User: The target is a phage tail terminator family protein from Eubacteriales, possibly a single domain of it.

Target sequence: MNTMIDVIRAVSGLVEQVFGAPPTTKDITEGFNRPCTYVQPTLMQTSLEGGLRHDSYSIEIIRFGPRTRDGWLGLLEAQASLAETLENPIPIGSTFFLYPEEVDFDLRRNEMTLITSFDVDIFQIRPETDVTKEFMEELTIRKD

Starting minibinder: NKSPNVIVEIKHLKGKWTKRAIEAAKSLAKKIAEKAKESAEITITPNENGGFDLPPEALRILRQ

Here is the predicted structure of the unmutated complex.
Amino acid sequence: MNTMIDVIRAVSGLVEQVFGAPPTTKDITEGFNRPCTYVQPTLMQTSLEGGLRHDSYSIEIIRFGPRTRDGWLGLLEAQASLAETLENPIPIGSTFFLYPEEVDFDLRRNEMTLITSFDVDIFQIRPETDVTKEFMEELTIRKD
Amino acid sequence: NKSPNVIVEIKHLKGKWTKRAIEAAKSLAKKIAEKAKESAEITITPNENGGFDLPPEALRILRQ
Repeated sequence: MNTMIDVIRAVSGLVEQVFGAPPTTKDITEGFNRPCTYVQPTLMQTSLEGGLRHDSYSIEIIRFGPRTRDGWLGLLEAQASLAETLENPIPIGSTFFLYPEEVDFDLRRNEMTLITSFDVDIFQIRPETDVTKEFMEELTIRKD
Repeated sequence: NKSPNVIVEIKHLKGKWTKRAIEAAKSLAKKIAEKAKESAEITITPNENGGFDLPPEALRILRQ
């Protein structure tokens, strides 16, 4: 079952791909050195329907760029790279994917900060302690 | 107020699935079918990690 930790790890892999380093694990309020990246997931809602669990997450990727002339260009390039990367699913392991759909960018020049926000939905099988397995090839549900 | 024609197929990739997994798959397929506003044919694939690999179209329907 995928948890918030799995979501953090998946997004952290994307951050490493884009920025060349993993996100920092320290609290943002403890002080930080530029450049750095924070990943802040929020579990917004959990819904339970029979055996189905649906979790909705809000994801923020906060990039603090260097306070240099090239730092701004670096943030513009990062925004373009994130936009392209987030058009594709974000893998969790080999068989599960997060699908960001609408990505929001907040680029703050006076703070040399790029905030990238998007939502993901995870649909999972609720855990159970007693597993009895049945074969199921295909199920079709029609609605006219 | 007619519903669109919606077909949701759930395919096992491998092996047998628990009762809970079958229930979850049925609930998800029903939710997609009930929320769809246009005719669609959606395939969802349960995975061995306890989730579903959903195409973007299915996610958009579920987010409505």

Where does the binder sit?

Model: Its strands pair with the target's C-terminal stretch, E134 to K143, and with target F123 and I125. Its first helix lies over target L52, and its second reaches target Y99, E101 and D121. All structures and binding changes here are computed rather than measured.

User: The first step is the binder mutation S27->I. Is it favourable or unfavourable for binding?

Model: S27, in the first helix, touches target L52 and hydrogen-bonds to the E49 backbone. The mutation is predicted to be favourable and gives the current lead. Isoleucine loses that bond but rests against target E49, G50 and L52, suggesting that nonpolar coverage is worth more here.

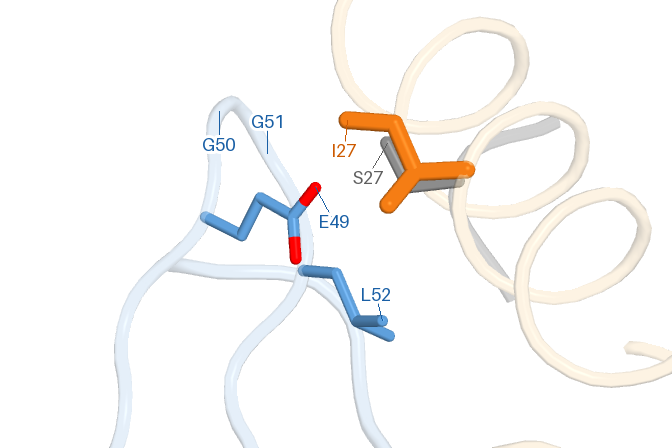
S27->I beside target E49, G50, G51 and L52, with the old side chain gray, the new one orange and target residues blue. Only one of the repeated predictions is pictured each time, with dashes for its possible hydrogen bonds; a bond that most other predictions lack is treated as absent in the text.

User: Does E9->K outperform the current lead?

Model: E9, in the first strand, sits near the like-charged target E138. Predicted performance is on par, so the lead stays. Lysine only grazes target E138, L139 and T140, so the charge here probably matters little.

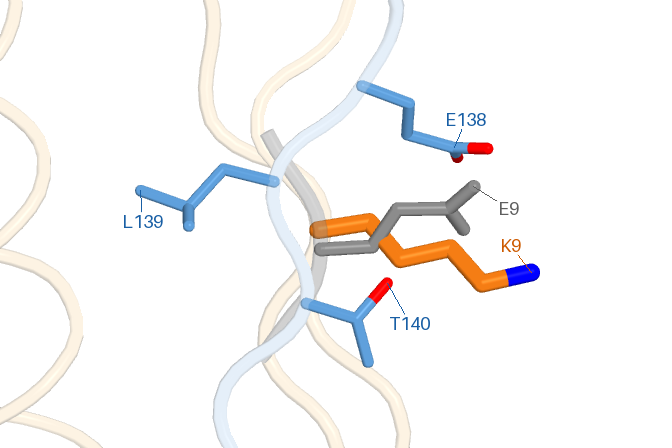
E9->K beside target E138, L139 and T140.

User: Up, down or flat: binding after I10->R?

Model: I10 meets target L139 through both backbone pairing and packing. Predicted binding is down. Arginine touches target E137 instead, and binder V6 and V8 lose their backbone bonds too. Isoleucine likely anchors the strand.

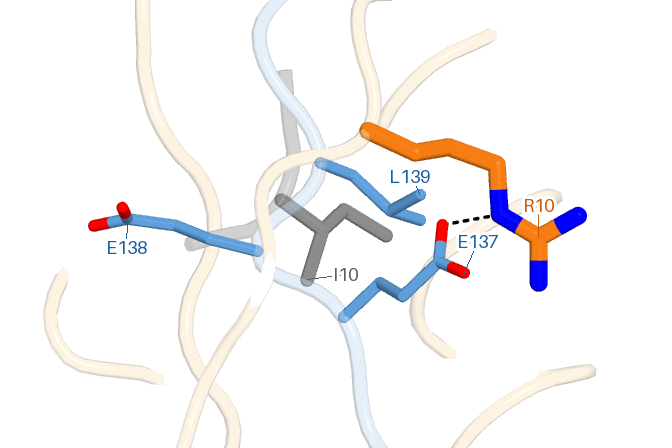
I10->R near target E137, E138 and L139, with the old binder overlaid on the new pose.

User: Is K30->F favourable or unfavourable?

Model: K30, in the first helix, leans on target I141. The prediction looks neutral, so lysine stays. Phenylalanine meets the same residue, and its ring apparently adds little.

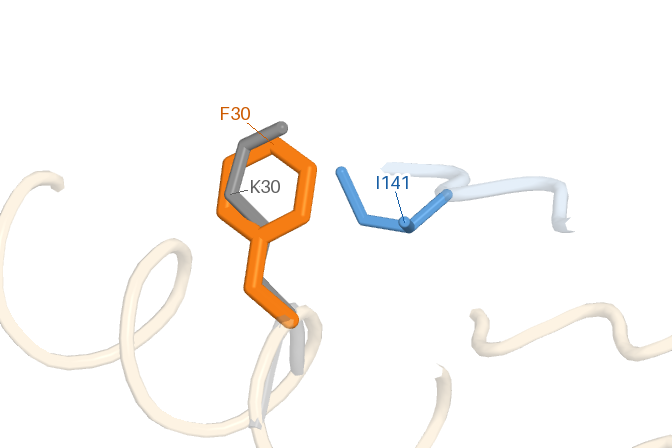
K30->F beside target I141.

User: Does K16->Y outperform the current lead?

Model: K16, in the second strand, lies against target K133 and E134. The variant is predicted to do better and becomes the current lead. Tyrosine keeps both contacts and adds target F135. Aromatic packing may help, as may removing a positive charge beside target K133.

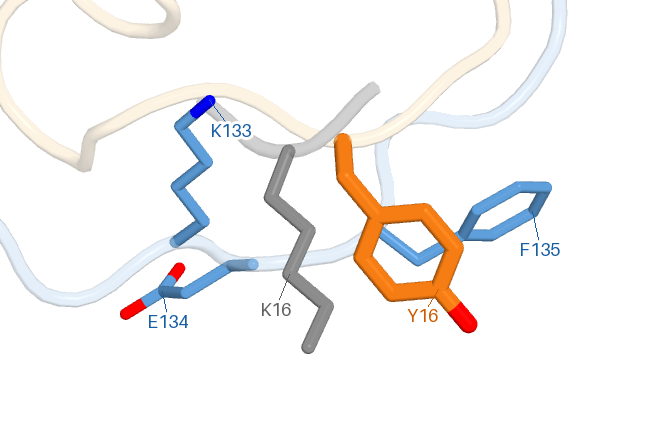
K16->Y beside target K133, E134 and F135.

User: Up, down or flat after D53->I?

Model: D53, in the fourth strand, only brushes target T95 and F97. Modelled binding is down. Isoleucine settles against target T95 while contacts shift elsewhere, none clearly explaining the drop.

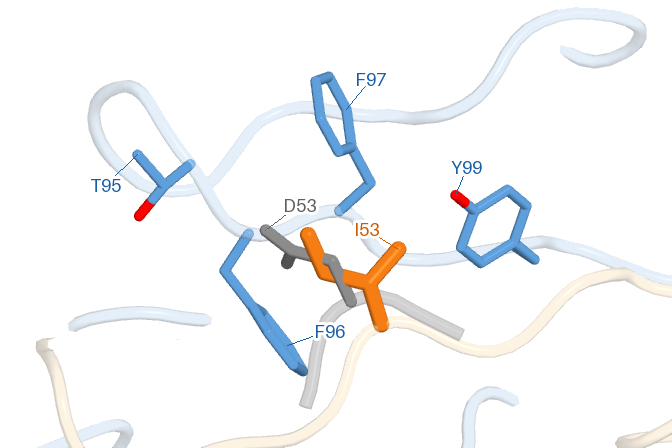
D53->I near target T95, F96, F97 and Y99.

User: Does V6->E help or hurt?

Model: V6, in the first strand, touches target K143 and pairs with its backbone. The mutation is predicted to hurt. Glutamate scarcely reaches target K143 and D144, and backbone pairing disappears at binder positions 6, 8 and 10. Valine's preference for strands may hold this segment in place.

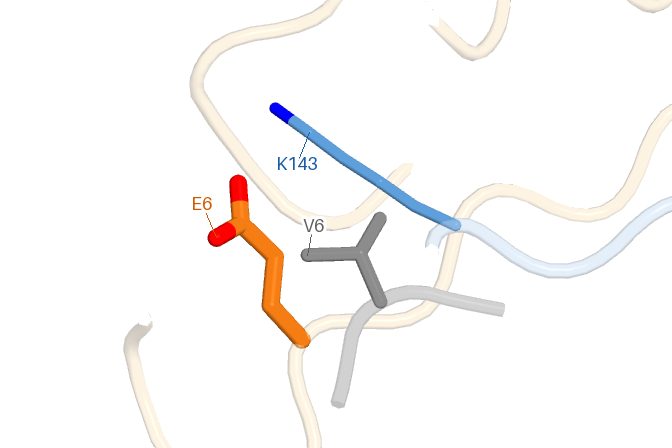
V6->E beside target K143.

User: Would R63->F beat the current lead?

Model: R63, in the second helix, forms salt bridges with target E101 and D121 and hydrogen-bonds to the Y99 backbone. The variant is predicted to underperform. Phenylalanine touches all three plus target F123, but packing seems a poor substitute for charge pairing at this acidic patch.

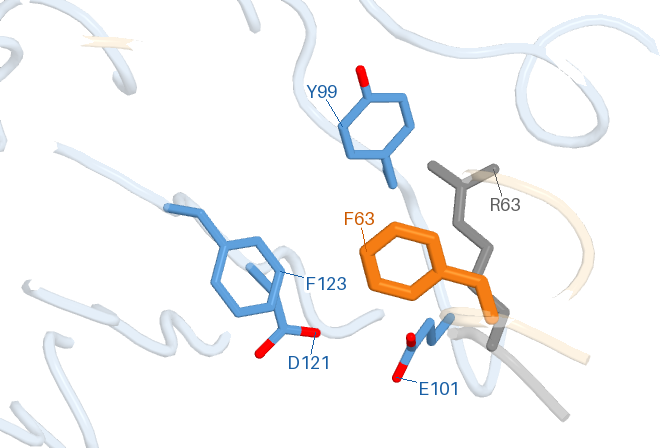
R63->F near target Y99, E101, D121 and F123, with the old binder overlaid on the new pose.

User: Which way does binding go with K19->Q?

Model: K19, early in the first helix, rests on target E134. Predicted binding goes down. Glutamine loses that contact and merely skims target T132. A long, positive side chain probably suits the acidic neighbour better.

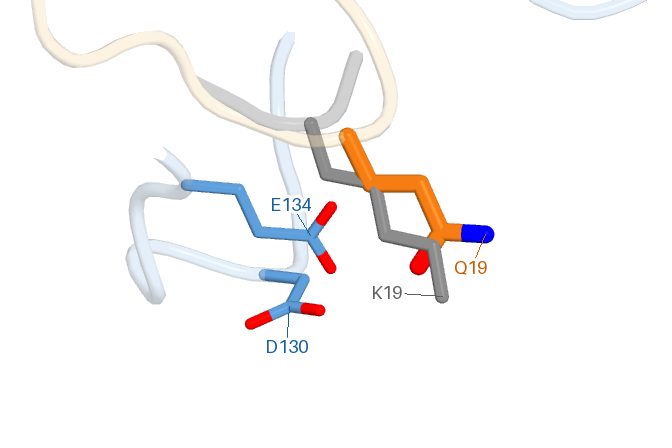
K19->Q near target D130 and E134.

User: Is V6->Y favourable or unfavourable?

Model: The lead still has V6 paired with target K143. This step is predicted to be unfavourable. Tyrosine touches and hydrogen-bonds to that lysine, but pairing with target L139, I141 and K143 is lost. As with glutamate, a disturbed strand is the likely cost.

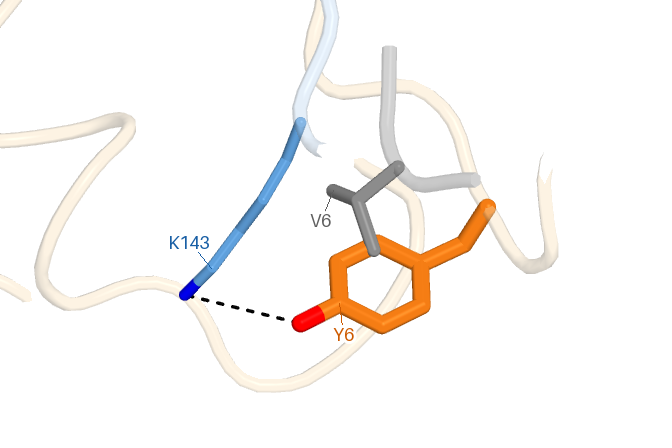
V6->Y beside target K143.

User: Does I22->L outperform the current lead?

Model: I22, in the first helix, sits against target E134 and M136. The variant is predicted to underperform by a wide margin. Leucine keeps only the M136 contact, and binder L13 and K14 also lose contacts. The two side chains are isomers, so branching appears to be what matters.

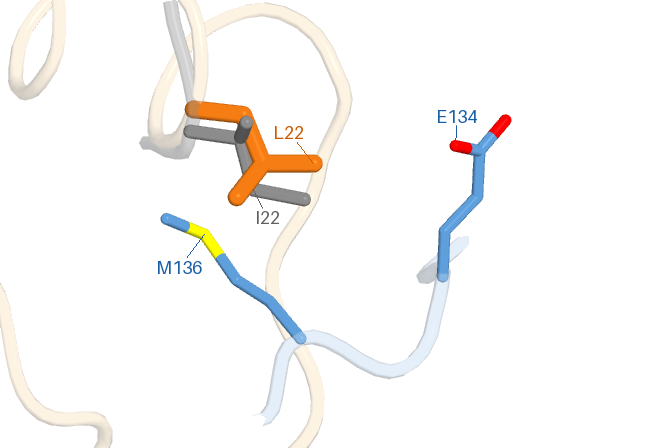
I22->L beside target E134 and M136.

User: Up, down or flat after G15->M?

Model: G15, in the second strand, pairs with the backbone of target M136. Computed binding is down. Methionine retains the pairing, but binder K14 loses contact with target F135 and E138. Glycine may allow a backbone shape that the adjoining loop needs.

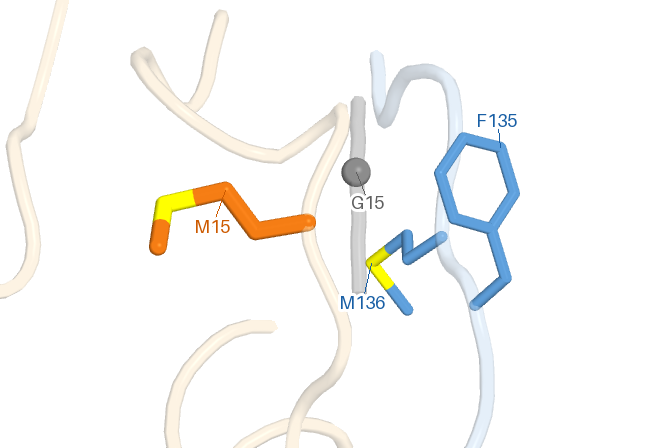
G15->M beside target F135 and M136.

User: Is E23->V favourable or unfavourable?

Model: E23, in the first helix, lies against target G50. The prediction is strongly unfavourable. Valine makes only glancing contact with target G51. Shorter reach and poorer helix formation may contribute, though the contacts hardly explain so large a loss.

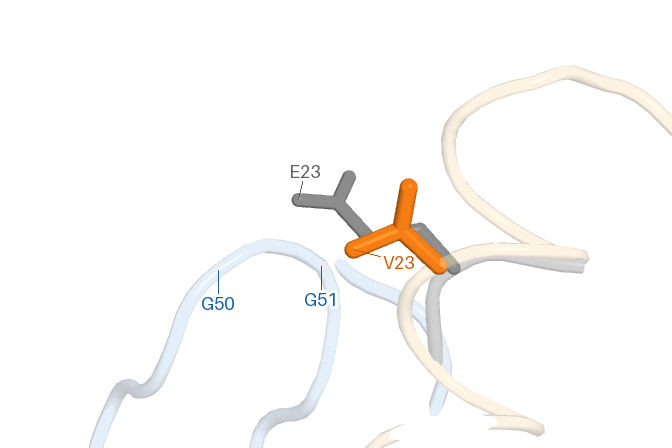
E23->V beside target G50 and G51.

User: Would I27->R beat the current lead?

Model: I27 covers target E49, G50 and L52. The variant is predicted to do far worse. Arginine still touches target E49 and L52, but loses G50 and forms no salt bridge. Since isoleucine also beats serine, compact hydrophobic bulk seems to fit best.

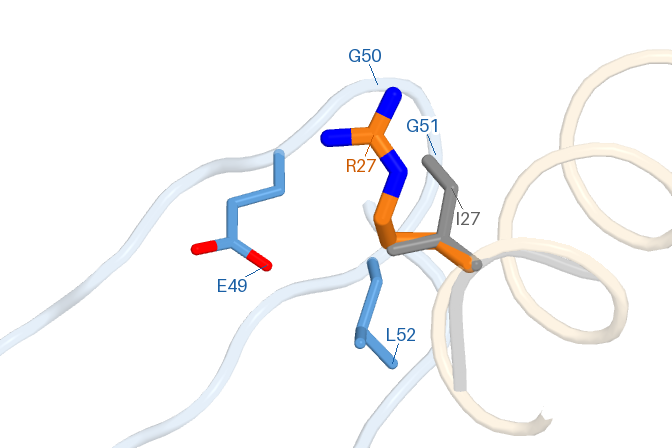
I27->R beside target E49, G50, G51 and L52.

User: Up, down or flat after W17->R?

Model: W17, in the second strand, pairs with target E134 and rests on M136. Predicted binding is down. Arginine preserves the backbone bond but loses the methionine contact, which suggests the ring's packing matters.

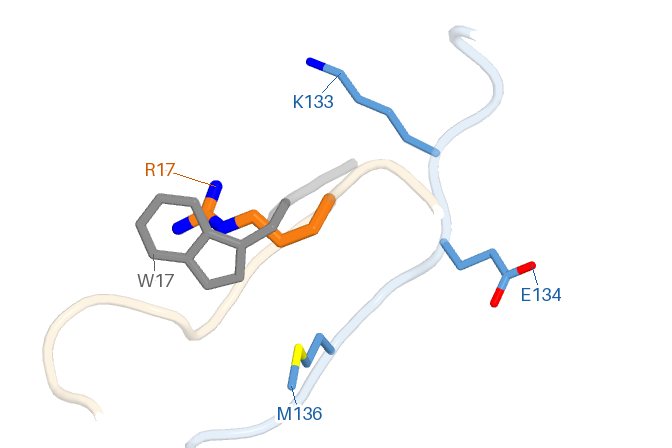
W17->R beside target K133, E134 and M136.

User: Does P46->D help or hurt?

Model: P46, in the third strand, only just reaches target I125. The mutation is predicted to hurt. Aspartate finds no consistent target partner, and binder I10, L13 and K14 lose packing contacts. The effect may be indirect, through the binder's shape.

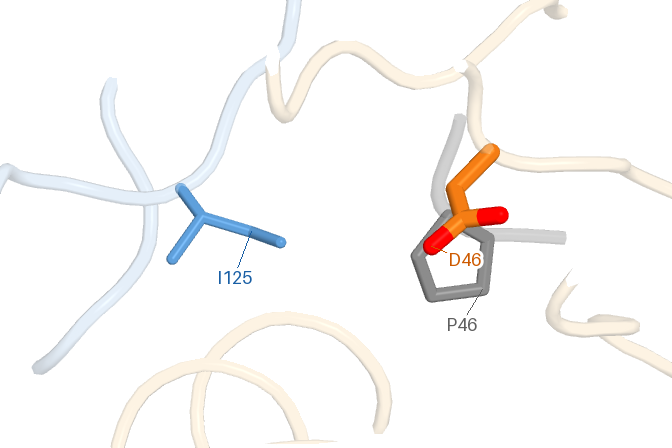
P46->D near target I125.

User: Does L54->V outperform the current lead?

Model: L54, in the loop before the second helix, touches target F123. The variant is predicted to do better and becomes the current lead. Valine keeps that contact, while binder N47 gains target T95 and F96, and binder A25 gains target M136. Binder R63 loses some contacts, but the smaller residue may let the interface settle better overall.

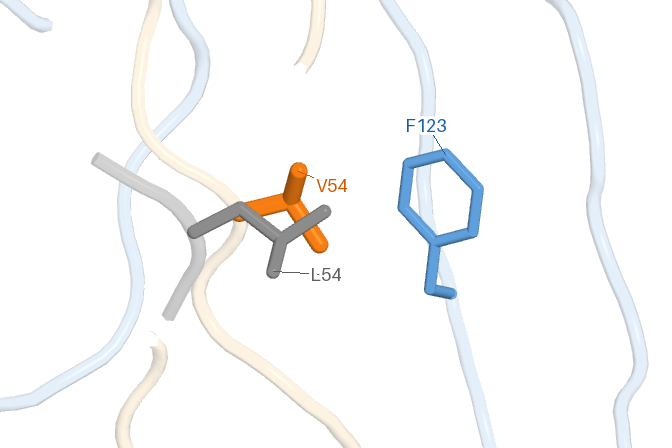
L54->V beside target F123.

User: Up, down or flat after D53->V?

Model: In this lead, D53 touches and hydrogen-bonds to target Y99. Modelled binding is down. Valine gives up those contacts and meets target F96. Since isoleucine also fell short, the position may prefer a polar residue to a branched hydrophobic one.

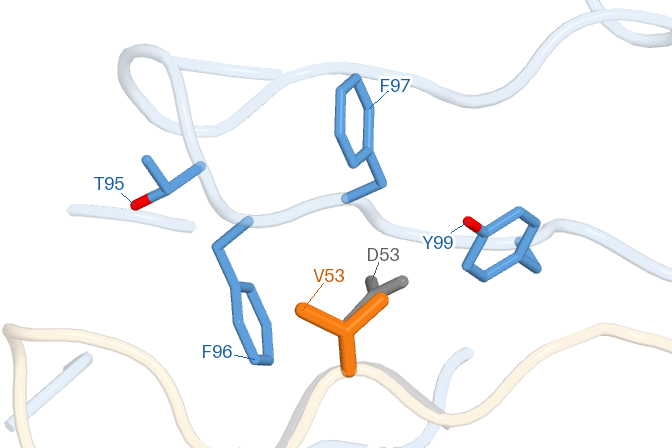
D53->V near target T95, F96, F97 and Y99.

User: Which design ranks best overall?

Model: The one carrying S27->I + K16->Y + L54->V. It is predicted to bind far better than the start, and its interface is modelled with confidence.

Final sequence: NKSPNVIVEIKHLKGYWTKRAIEAAKILAKKIAEKAKESAEITITPNENGGFDVPPEALRILRQ

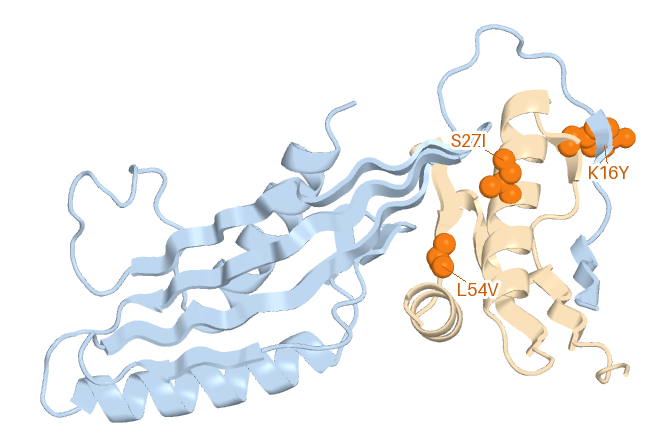
The whole final complex, with the target pale blue, the binder pale orange and side chains that differ from the start as orange spheres.

User: What does this target want from a binder?

Model: The predictions favour intact backbone pairing along the target's C-terminal stretch: binder V6, V8 and I10 with target K143, I141 and L139, and binder G15 and W17 with target M136 and E134. In these binder strands they prefer branched hydrophobic residues at 6 and 10, glycine at 15, and aromatic rings at 16 and 17.

In the binder's first helix, they favour isoleucine at 22 against target M136 and at 27 against target L52, with long, charged K19 and E23 retained. Target F123 is surrounded by nonpolar binder residues L28, F52, V54, L59 and L62. Of those, only 54 is varied, and valine ranks above leucine. Nearby, polar partners are preferred: binder D53 for target Y99, and binder R63 for target D121.

The predictions argue against putting charge at binder positions 6, 10, 17, 27 or 46, a bulky ring at 6, or hydrophobic residues at 23, 53 or 63. Even conservative swaps deserve caution, since leucine at 22 carries a large predicted cost.